Binder edits against a Bacillaceae response regulator

The target was a response regulator transcription factor from Bacillaceae, possibly a single domain of it.

Target sequence: MNEGKRILIVEDDQEIGRLLSVILTKSGMVSVLAYSGTEGLLQLQNNTYDLIILDLMLPGVSGEELINHVRKESYIPIIVISAKIDIEDKVQVLKMGADDYITKPFNQEEVVG

Starting minibinder sequence: SAIEEMERRIRRAQGEEPEEVAEAVRERRKRMGLSEEELERLSEEYLEFMKRFYASLYRVMREIYEREERQ

Here is the predicted structure of the unmutated complex.
């Protein structure tokens, strides 16, 4: 019996995080959910993962900081999810070493301002 | 093969996607008091997000498994 791949999800939105976790579990994978960039960094320090899914806009350590941290020492695939939709942000994130960039489903959240 | 089995599992999970999306939308509706137009837009955004997520997951997981087979 092969256990599935181990996936770290770093996402502070509990609804999206749980949705992804359920999907990964039904796909035969093992997921670990971190609710902040700081918690995500701790999880990376304490375990190994085959794939990282992360939001850019995280409390604590930012998603960009997490990408930089991971890329200093590994090529583990990174899928970015983010509310930001500018093409320039997508290109920048991919240049930092992310393997994909996906827009989150709630663009109607108010802009802080 | 392991790749084919992994892809079948992802495809099966994808076929159950409407229930997961509906649950996520219900949770958000409870919290935010959305209008019918907002709810429809949210559902479309969840479906588009899921479509892109599965496409990415297929591609990335295939690459992971292919690297393992080369060991």
């Amino acid at each position: 019996m092969n256990e599935g791949k181990r996936i770290l999800i770093v996402e502070d939105d509990q609804e999206i995080g749980r949705l992804l976790s359920v999907i990964l579990t039904k796909s035969g994978m093992v997921s670990v959910l971190a609710y902040s960039g700081t918690e995500g960094l701790l999880q990376l320090q304490n375990n190994t993962y085959d794939l990282i899914i992360l939001d850019l806009m995280l409390p604590g350590v930012s998603g960009e900081e997490l990408i930089n941290h991971v890329r200093k020492e590994s090529y583990i695939p990174i899928i970015v999810i983010s509310a930001k939709i500018d093409i320039e942000d997508k290109v920048q994130v991919l240049k930092m070493g992310a393997d994909d960039y996906i827009t989150k489903p709630f663009n109607q959240e108010e802009v802080v301002g | 093969s392991a790749i084919e089995e992994m892809e079948r599992r992802i495809r099966r999970a994808q076929g159950e996607e409407p229930e997961e999306v509906a649950e996520a939308v219900r949770e958000r509706r409870k919290r935010m008091g959305l209008s019918e137009e907002e709810l429809e837009r949210l559902s479309e955004e969840y479906l588009e997000f899921m479509k892109r997520f599965y496409a990415s997951l297929y591609r990335v997981m295939r690459e992971i498994y292919e690297r393992e087979e080369r060991q």

All structures and effects on binding were predicted by computation, not measured.

1. The first candidate carried the binder edits R52->D and Y54->F. Its predicted affinity seemed far lower than that of the starting design. R52 had rested against target I102, near the like charge of target K90, and Y54 had lain against target I23. The candidate could not be placed reliably on the target, so its contacts were unknown and neither edit could be singled out. The starting sequence remained the working design.

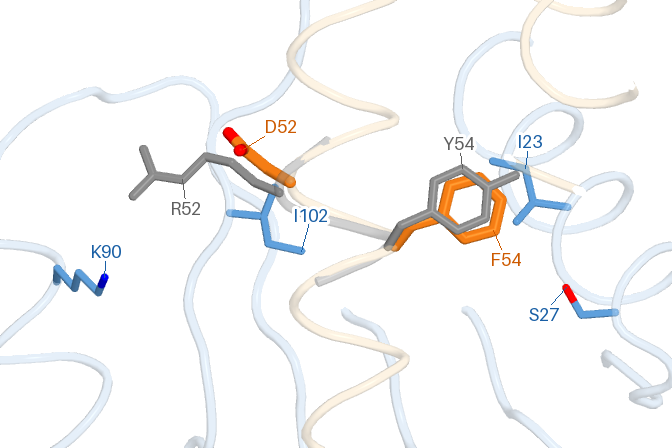
R52->D and Y54->F near target I23, S27, K90 and I102, with old side chains in gray, new ones in orange and target residues in blue. The close-ups each come from a single predicted structure, whose polar contacts are dashed; the discussion ignores those that don't recur across predictions.

2. With E45->R and F49->I, affinity was estimated to be far lower than that of the working design. E45 had touched target P105 and hydrogen-bonded to the backbone of target F106, while F49 had sat among target L20, I81, I102, K104 and P105. No dependable complex emerged. A smaller side chain may have underfilled this largely nonpolar pocket, but the charge reversal could also have contributed. Both edits were dropped.

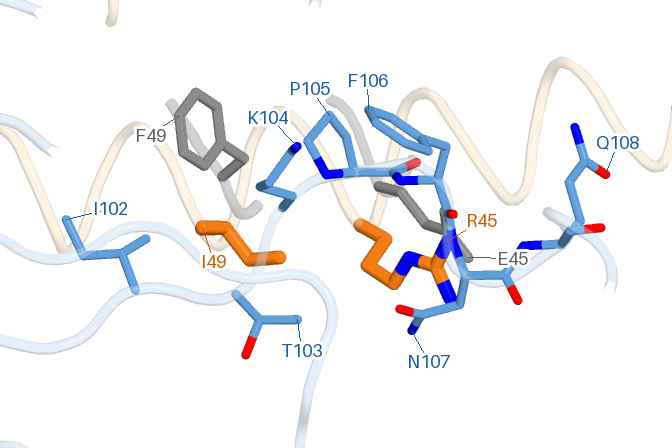
E45->R and F49->I, overlaid on the earlier pose, with target residues I102 through Q108.

3. After Y65->F and E68->L, the binder showed a large loss in predicted affinity relative to the working design. The ring at position 65 still lay against target K5 without its hydroxyl. E68 had formed a salt bridge with that lysine, which leucine only grazed. Binder S56 gained contact with target I102, and binder V60 lost target L51. The missing charge pair was a plausible cause, though not an isolated one, and neither edit was kept.

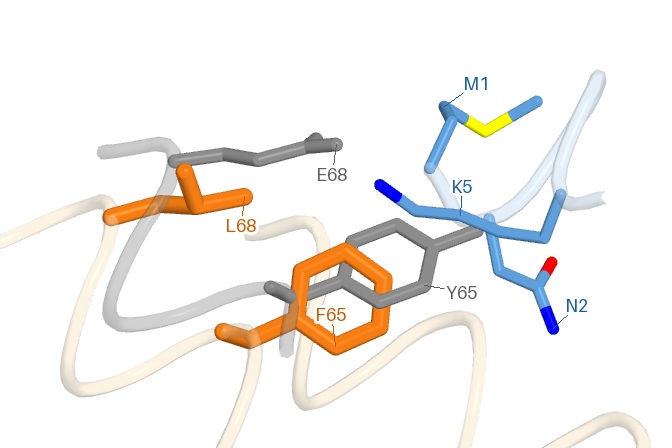
Y65->F and E68->L beside target M1, N2 and K5.

4. The computed affinity of the M50->F, I64->H candidate came out behind that of the working design. M50 had touched target L19 and I23, whereas phenylalanine reached only I23. Histidine at 64 kept target P77 and exchanged target K5 for a hydrogen bond to target D99. The binder shifted, making new contacts along its second helix while its R9, I10 and A13 left target S27, M29 and K26. That loosening of the first helix may have outweighed the gains, and the candidate was set aside.

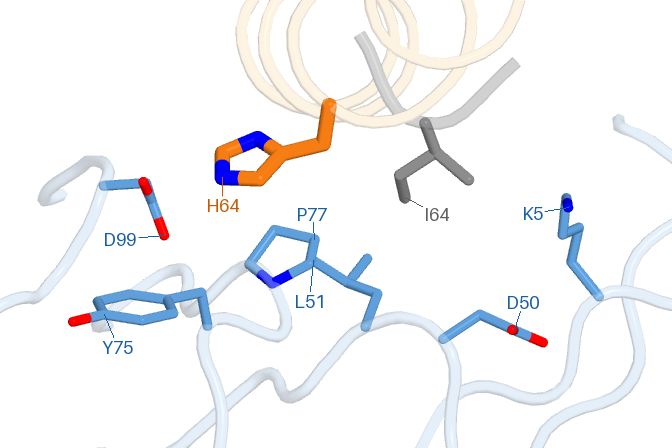
I64->H with nearby target residues, including K5, P77 and D99.

5. E16->I and F49->Y produced looser predicted binding than the working design. Isoleucine still touched target K26 but could not replace the glutamate's salt bridge to it. Tyrosine kept the pocket contacts of F49 and added target I16 and T103, and binder E23 gained a salt bridge with target R18. Burying a hydroxyl among nonpolar side chains may have cost more than these contacts returned, although the edits were not separated. Neither was retained.

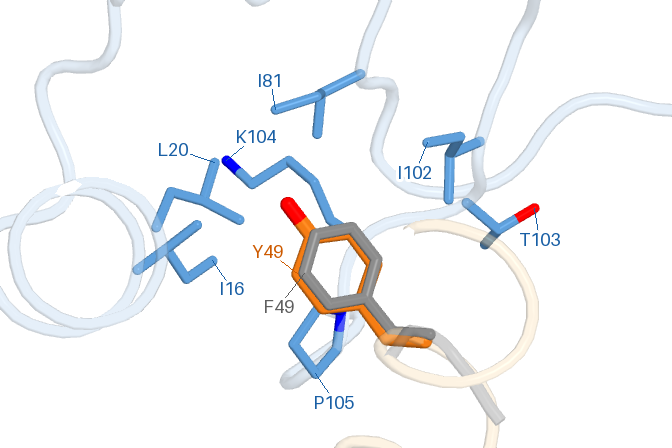
F49->Y among target I16, L20, I81 and I102 through P105.

6. This candidate combined E20->D, L57->Y and E68->D. Its modelled affinity appeared much lower than the working design's. E20 had touched target V22 and paired with target K26, L57 had nestled against target L24 and M29, and E68 had paired with target K5. The new binding geometry was too uncertain to read. Tyrosine could have crowded the leucine's site, and aspartate has less reach than glutamate, but these were only inferences. The working design stood.

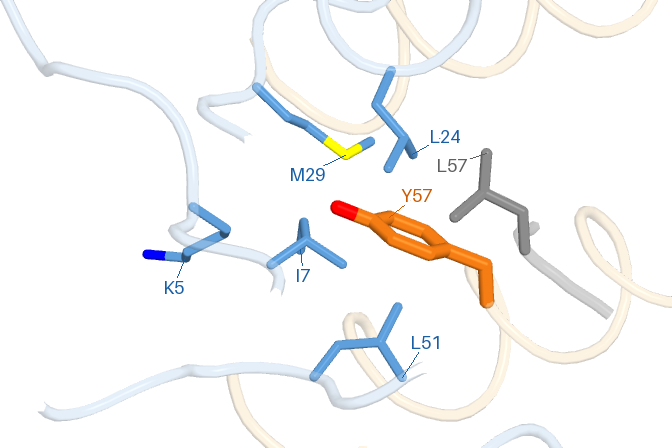
L57->Y, superimposed on the earlier pose, near target K5, I7, L24, M29 and L51.

7. The affinity of the A13->L, S56->Y candidate was estimated to be far below that of the working design. Both original side chains were small and close to the target: A13 met target K26, and S56 hydrogen-bonded to target D100. No trustworthy pose was obtained with the replacements. One or both may have been too bulky for the space between the proteins, and they were discarded.

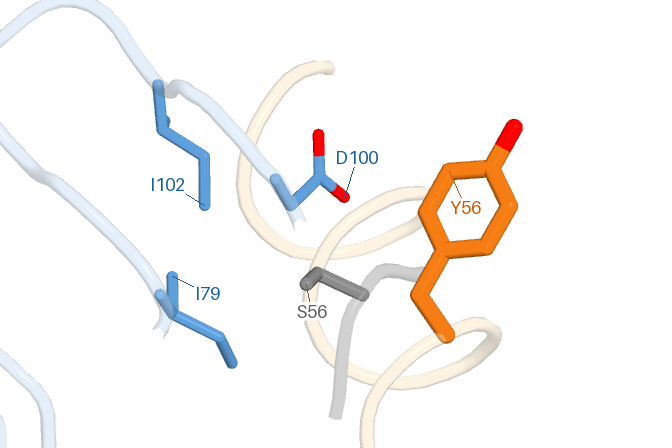
S56->Y, laid over the earlier pose, with target I79, D100 and I102.

8. After Y54->F, S56->T and R70->Q, the binder showed a predicted gain in affinity over the working design. F54 lay against target I23 as the tyrosine had, and position 70 made no lasting target contact in either form. Threonine preserved the serine's hydrogen bond to target D100 and also reached target I79 and I102. Its extra methyl group plausibly filled a small nonpolar gap, though the gain could not be assigned to one edit. All three entered the working design.

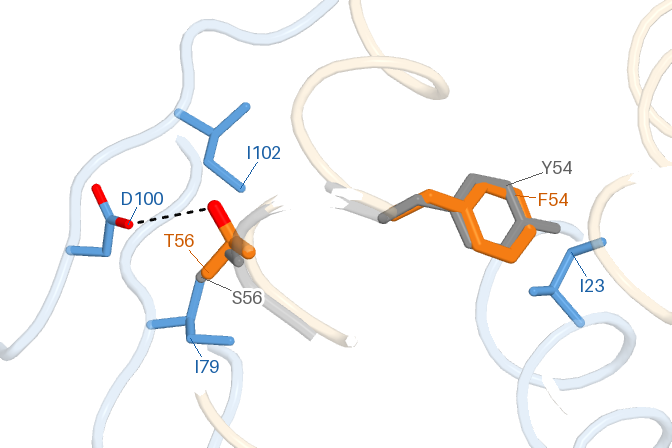
S56->T and Y54->F with target I23, I79, D100 and I102.

9. With V21->Y, R28->K and Y46->F, computed affinity came out far behind the working design. Tyrosine at 21 leaned on target L19, which valine had hardly reached. However, R28 had formed salt bridges with target D13 and E15, and lysine held only E15. F46 kept target L19 and P105 but lost target I16. Binder E16 and E20 also lost their salt bridges to target K26. Arginine's broad charged group may have suited the neighbouring acids better, among several possible causes. The edits were dropped.

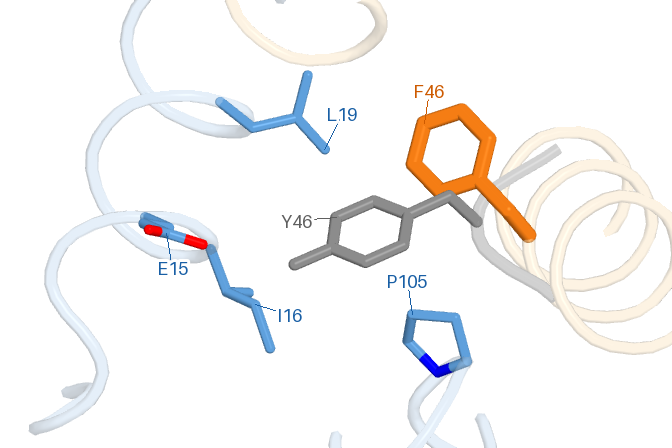
Y46->F beside target E15, I16, L19 and P105.

10. E17->M and L34->I produced tighter predicted binding than the working design. Position 17 only brushed target I23 before and after, and position 34, in the binder's loop, had no persistent target contact. Elsewhere, binder M32 gained contact with target E110, and binder M50 with target L20. The edited residues' own contacts did not explain the gain, which may have been indirect. Both edits were carried forward.

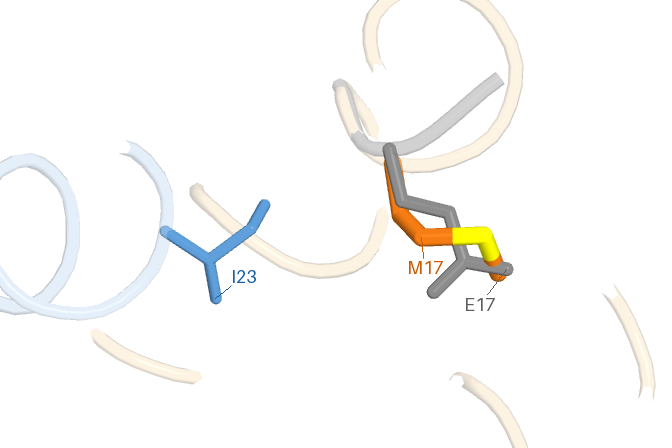
E17->M and target I23.

11. The next candidate paired the reversion I34->L with R52->G. Its predicted affinity seemed far lower than that of the working design. Position 34 still had no steady partner on the target. R52 had lain against target I102, which glycine scarcely touched, and binder E45 lost its hydrogen bond to the backbone of target F106. Glycine removes side-chain packing and tends to destabilize helices, so it was a plausible cause, although the reversion could also have mattered. Neither edit was kept.

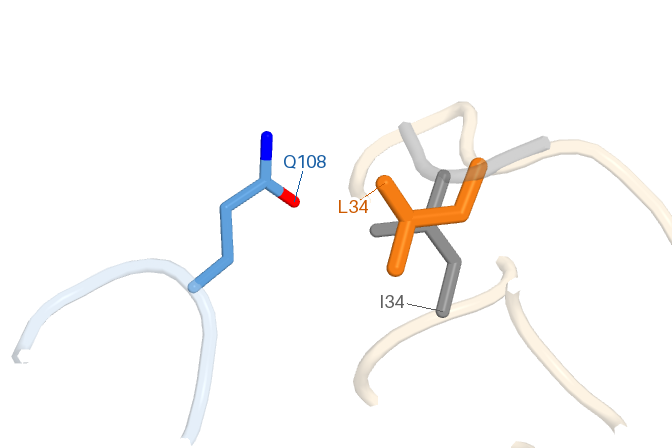
I34->L near target Q108, with the old binder overlaid on the new pose.

12. For M17->L, I34->V and F53->H, affinity was estimated to be much lower than the working design's. M17 had only skimmed target I23 and I34 had made no stable contact, but F53 had been surrounded by target L20, L24, I53 and I102. The prediction gave no reliable arrangement of the two proteins. A smaller, more polar ring probably suited that hydrophobic pocket poorly, though it was not tested alone. The working design was unchanged.

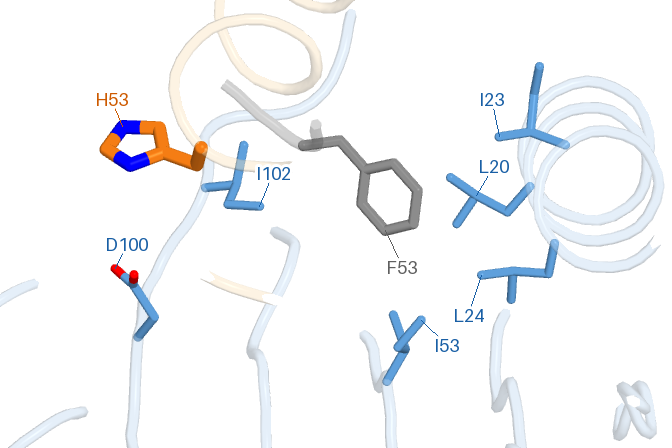
F53->H, placed on the earlier pose, among target L20, I23, L24, I53, D100 and I102.

13. After E38->F and the reversion F54->Y, the binder showed a large loss in modelled affinity relative to the working design. E38 had just reached target Q108, whereas phenylalanine spread across target Q108, E110 and V111. Position 54 stayed against target I23. The binder moved, however, and its E16, E20 and M32 lost their packing against target K26, I23 and E110, respectively. The new contacts may have come at the expense of the overall fit, and the candidate was set aside.

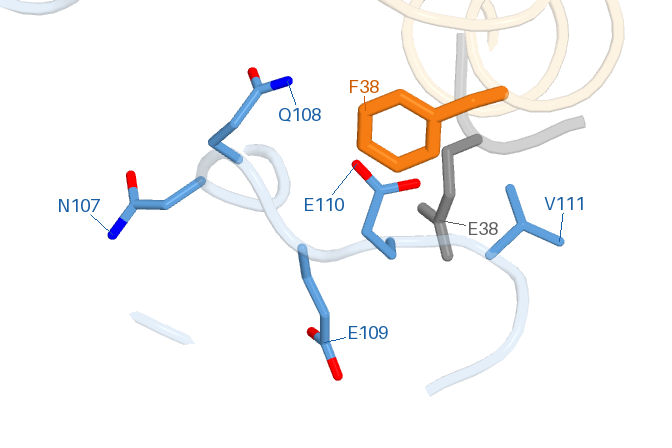
E38->F alongside target residues N107 through V111.

14. The predicted affinity of the candidate with A13->R, R31->Y and M32->L came out far behind that of the working design. Arginine at 13 kept the alanine's contacts with target K26 and S27 but put a positive charge beside that lysine, whose salt bridge to binder E16 disappeared. Tyrosine at 31 gave up the arginine's salt bridge to target E15. L32 kept target E110 and added target N107. Poorer charge matching was a reasonable reading, and none of the edits was retained.

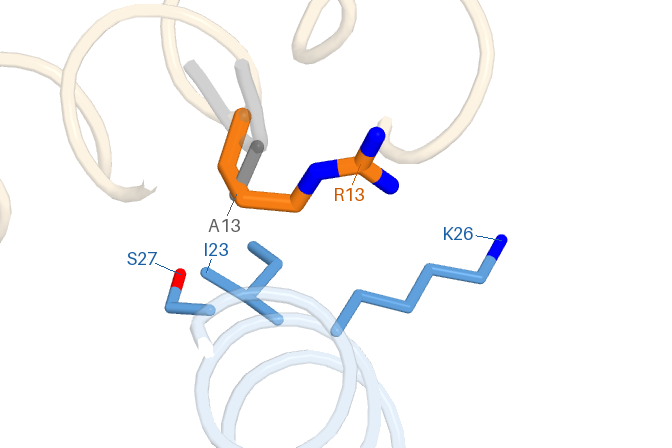
A13->R next to target I23, K26 and S27.

15. F53->W, V60->L and E68->D produced looser computed binding than the working design. Tryptophan kept the phenylalanine's contacts and added target I23. Leucine at 60 held target P77 and I79 but lost target L51, while D68 preserved the salt bridge with target K5. The larger side chains may have fitted their sites less closely, although the contacts changed too little to settle the cause. The edits were discarded.

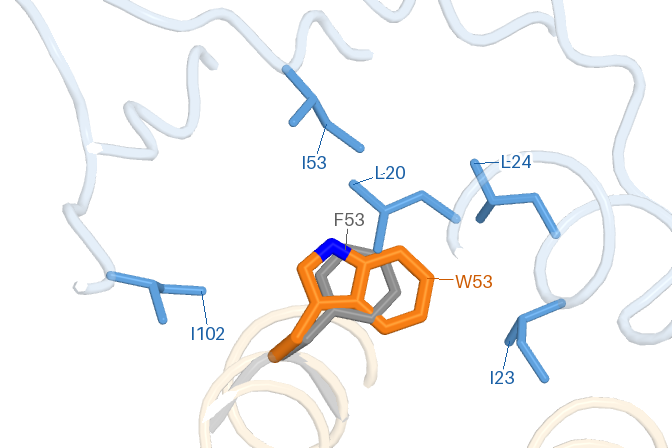
F53->W among target L20, I23, L24, I53 and I102.

16. With E5->V and I10->Y, predicted affinity appeared far lower than that of the working design. E5 had grazed target N2, and valine instead met target S27. I10 had rested on target M29, but tyrosine found no steady partner. Binder M6 took up contact with M29, while binder A13 lost target K26 and S27, and binder E16 no longer packed against K26. This suggested that the first helix had settled less favorably. Neither edit was kept.

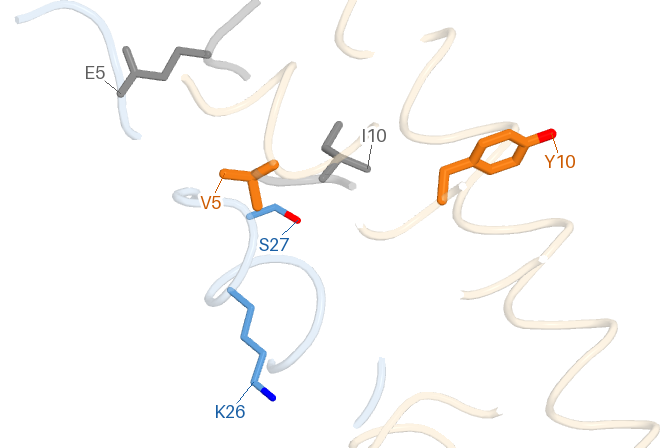
E5->V and I10->Y near target K26 and S27, with the old binder superimposed on the new pose.

17. The affinity of the R9->Q, E16->F candidate was estimated to be higher than that of the working design. Glutamine touched target S27 as arginine had. Phenylalanine lay against target K26, whose salt bridges to binder positions 16 and 20 were gone, while binder E27 gained one with target R18. A ring can cover the hydrocarbon part of a lysine, and removing R9 may have eased repulsion near K26, but neither effect was isolated. Both edits joined the working design.

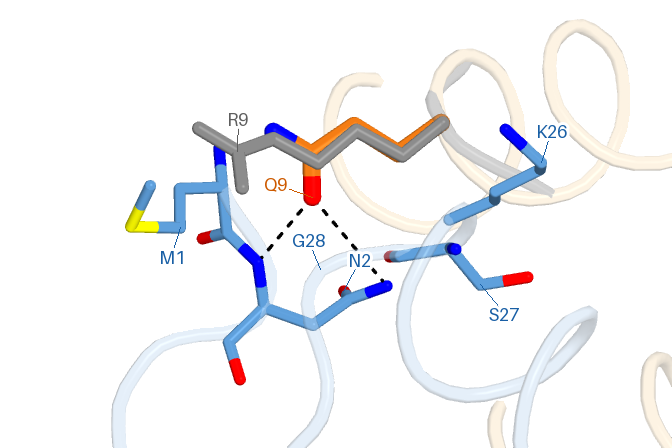
R9->Q with target M1, N2, K26, S27 and G28.

18. After I10->M and L57->Y, the binder showed a large predicted loss in affinity relative to the working design. I10 and L57 had both touched target M29, and L57 had also met target L24. No credible pose was found from which to read new contacts. Candidate 6 had shared L57->Y and fared the same way, which suggested that tyrosine fitted poorly there, although it came with other edits each time. Both edits were dropped.

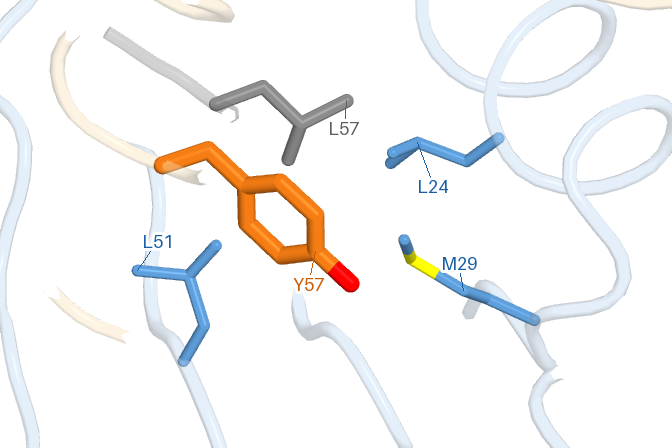
L57->Y, overlaid on the earlier pose, with target L24, M29 and L51.

The best design overall was candidate 17, with predicted binding far better than that of the start. It carried R9->Q, E16->F, E17->M, L34->I, Y54->F, S56->T and R70->Q.

Final sequence: SAIEEMERQIRRAQGFMPEEVAEAVRERRKRMGISEEELERLSEEYLEFMKRFFATLYRVMREIYEREEQQ

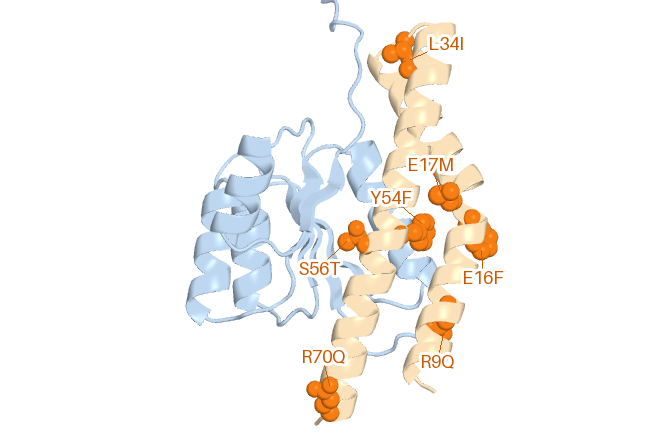
The whole final complex, with the target in pale blue, the binder in pale orange and side chains that differ from the start as orange spheres.

Because every candidate combined edits, the preferences of single positions remained inferences. The predictions favored a closely fitted hydrophobic face on the binder's second helix: phenylalanines at 49 and 53 against target L20, I102 and their neighbours, leucine at 57 against target L24 and M29, and valine at 60 against target L51, P77 and I79. Binder Y46, M50 and F54 extended this face over target L19 and I23. Position 56 suited a small residue such as threonine, and binder R52 added packing against target I102.

Around that core, the predictions favored complementary charges, with binder R28 and R31 facing the acidic patch of target D13 and E15, and an acid at binder 68 facing target K5. Near target K26, S27 and M29, they favored the binder's uncharged Q9, I10, A13 and F16. They disfavored candidates with polar rings at 49, 53 or 57, bulky residues at 10, 13 or 56, aspartate or glycine at 52, or lost salt bridges to target K5, D13 or E15. New local contacts were generally not enough when established ones were lost elsewhere.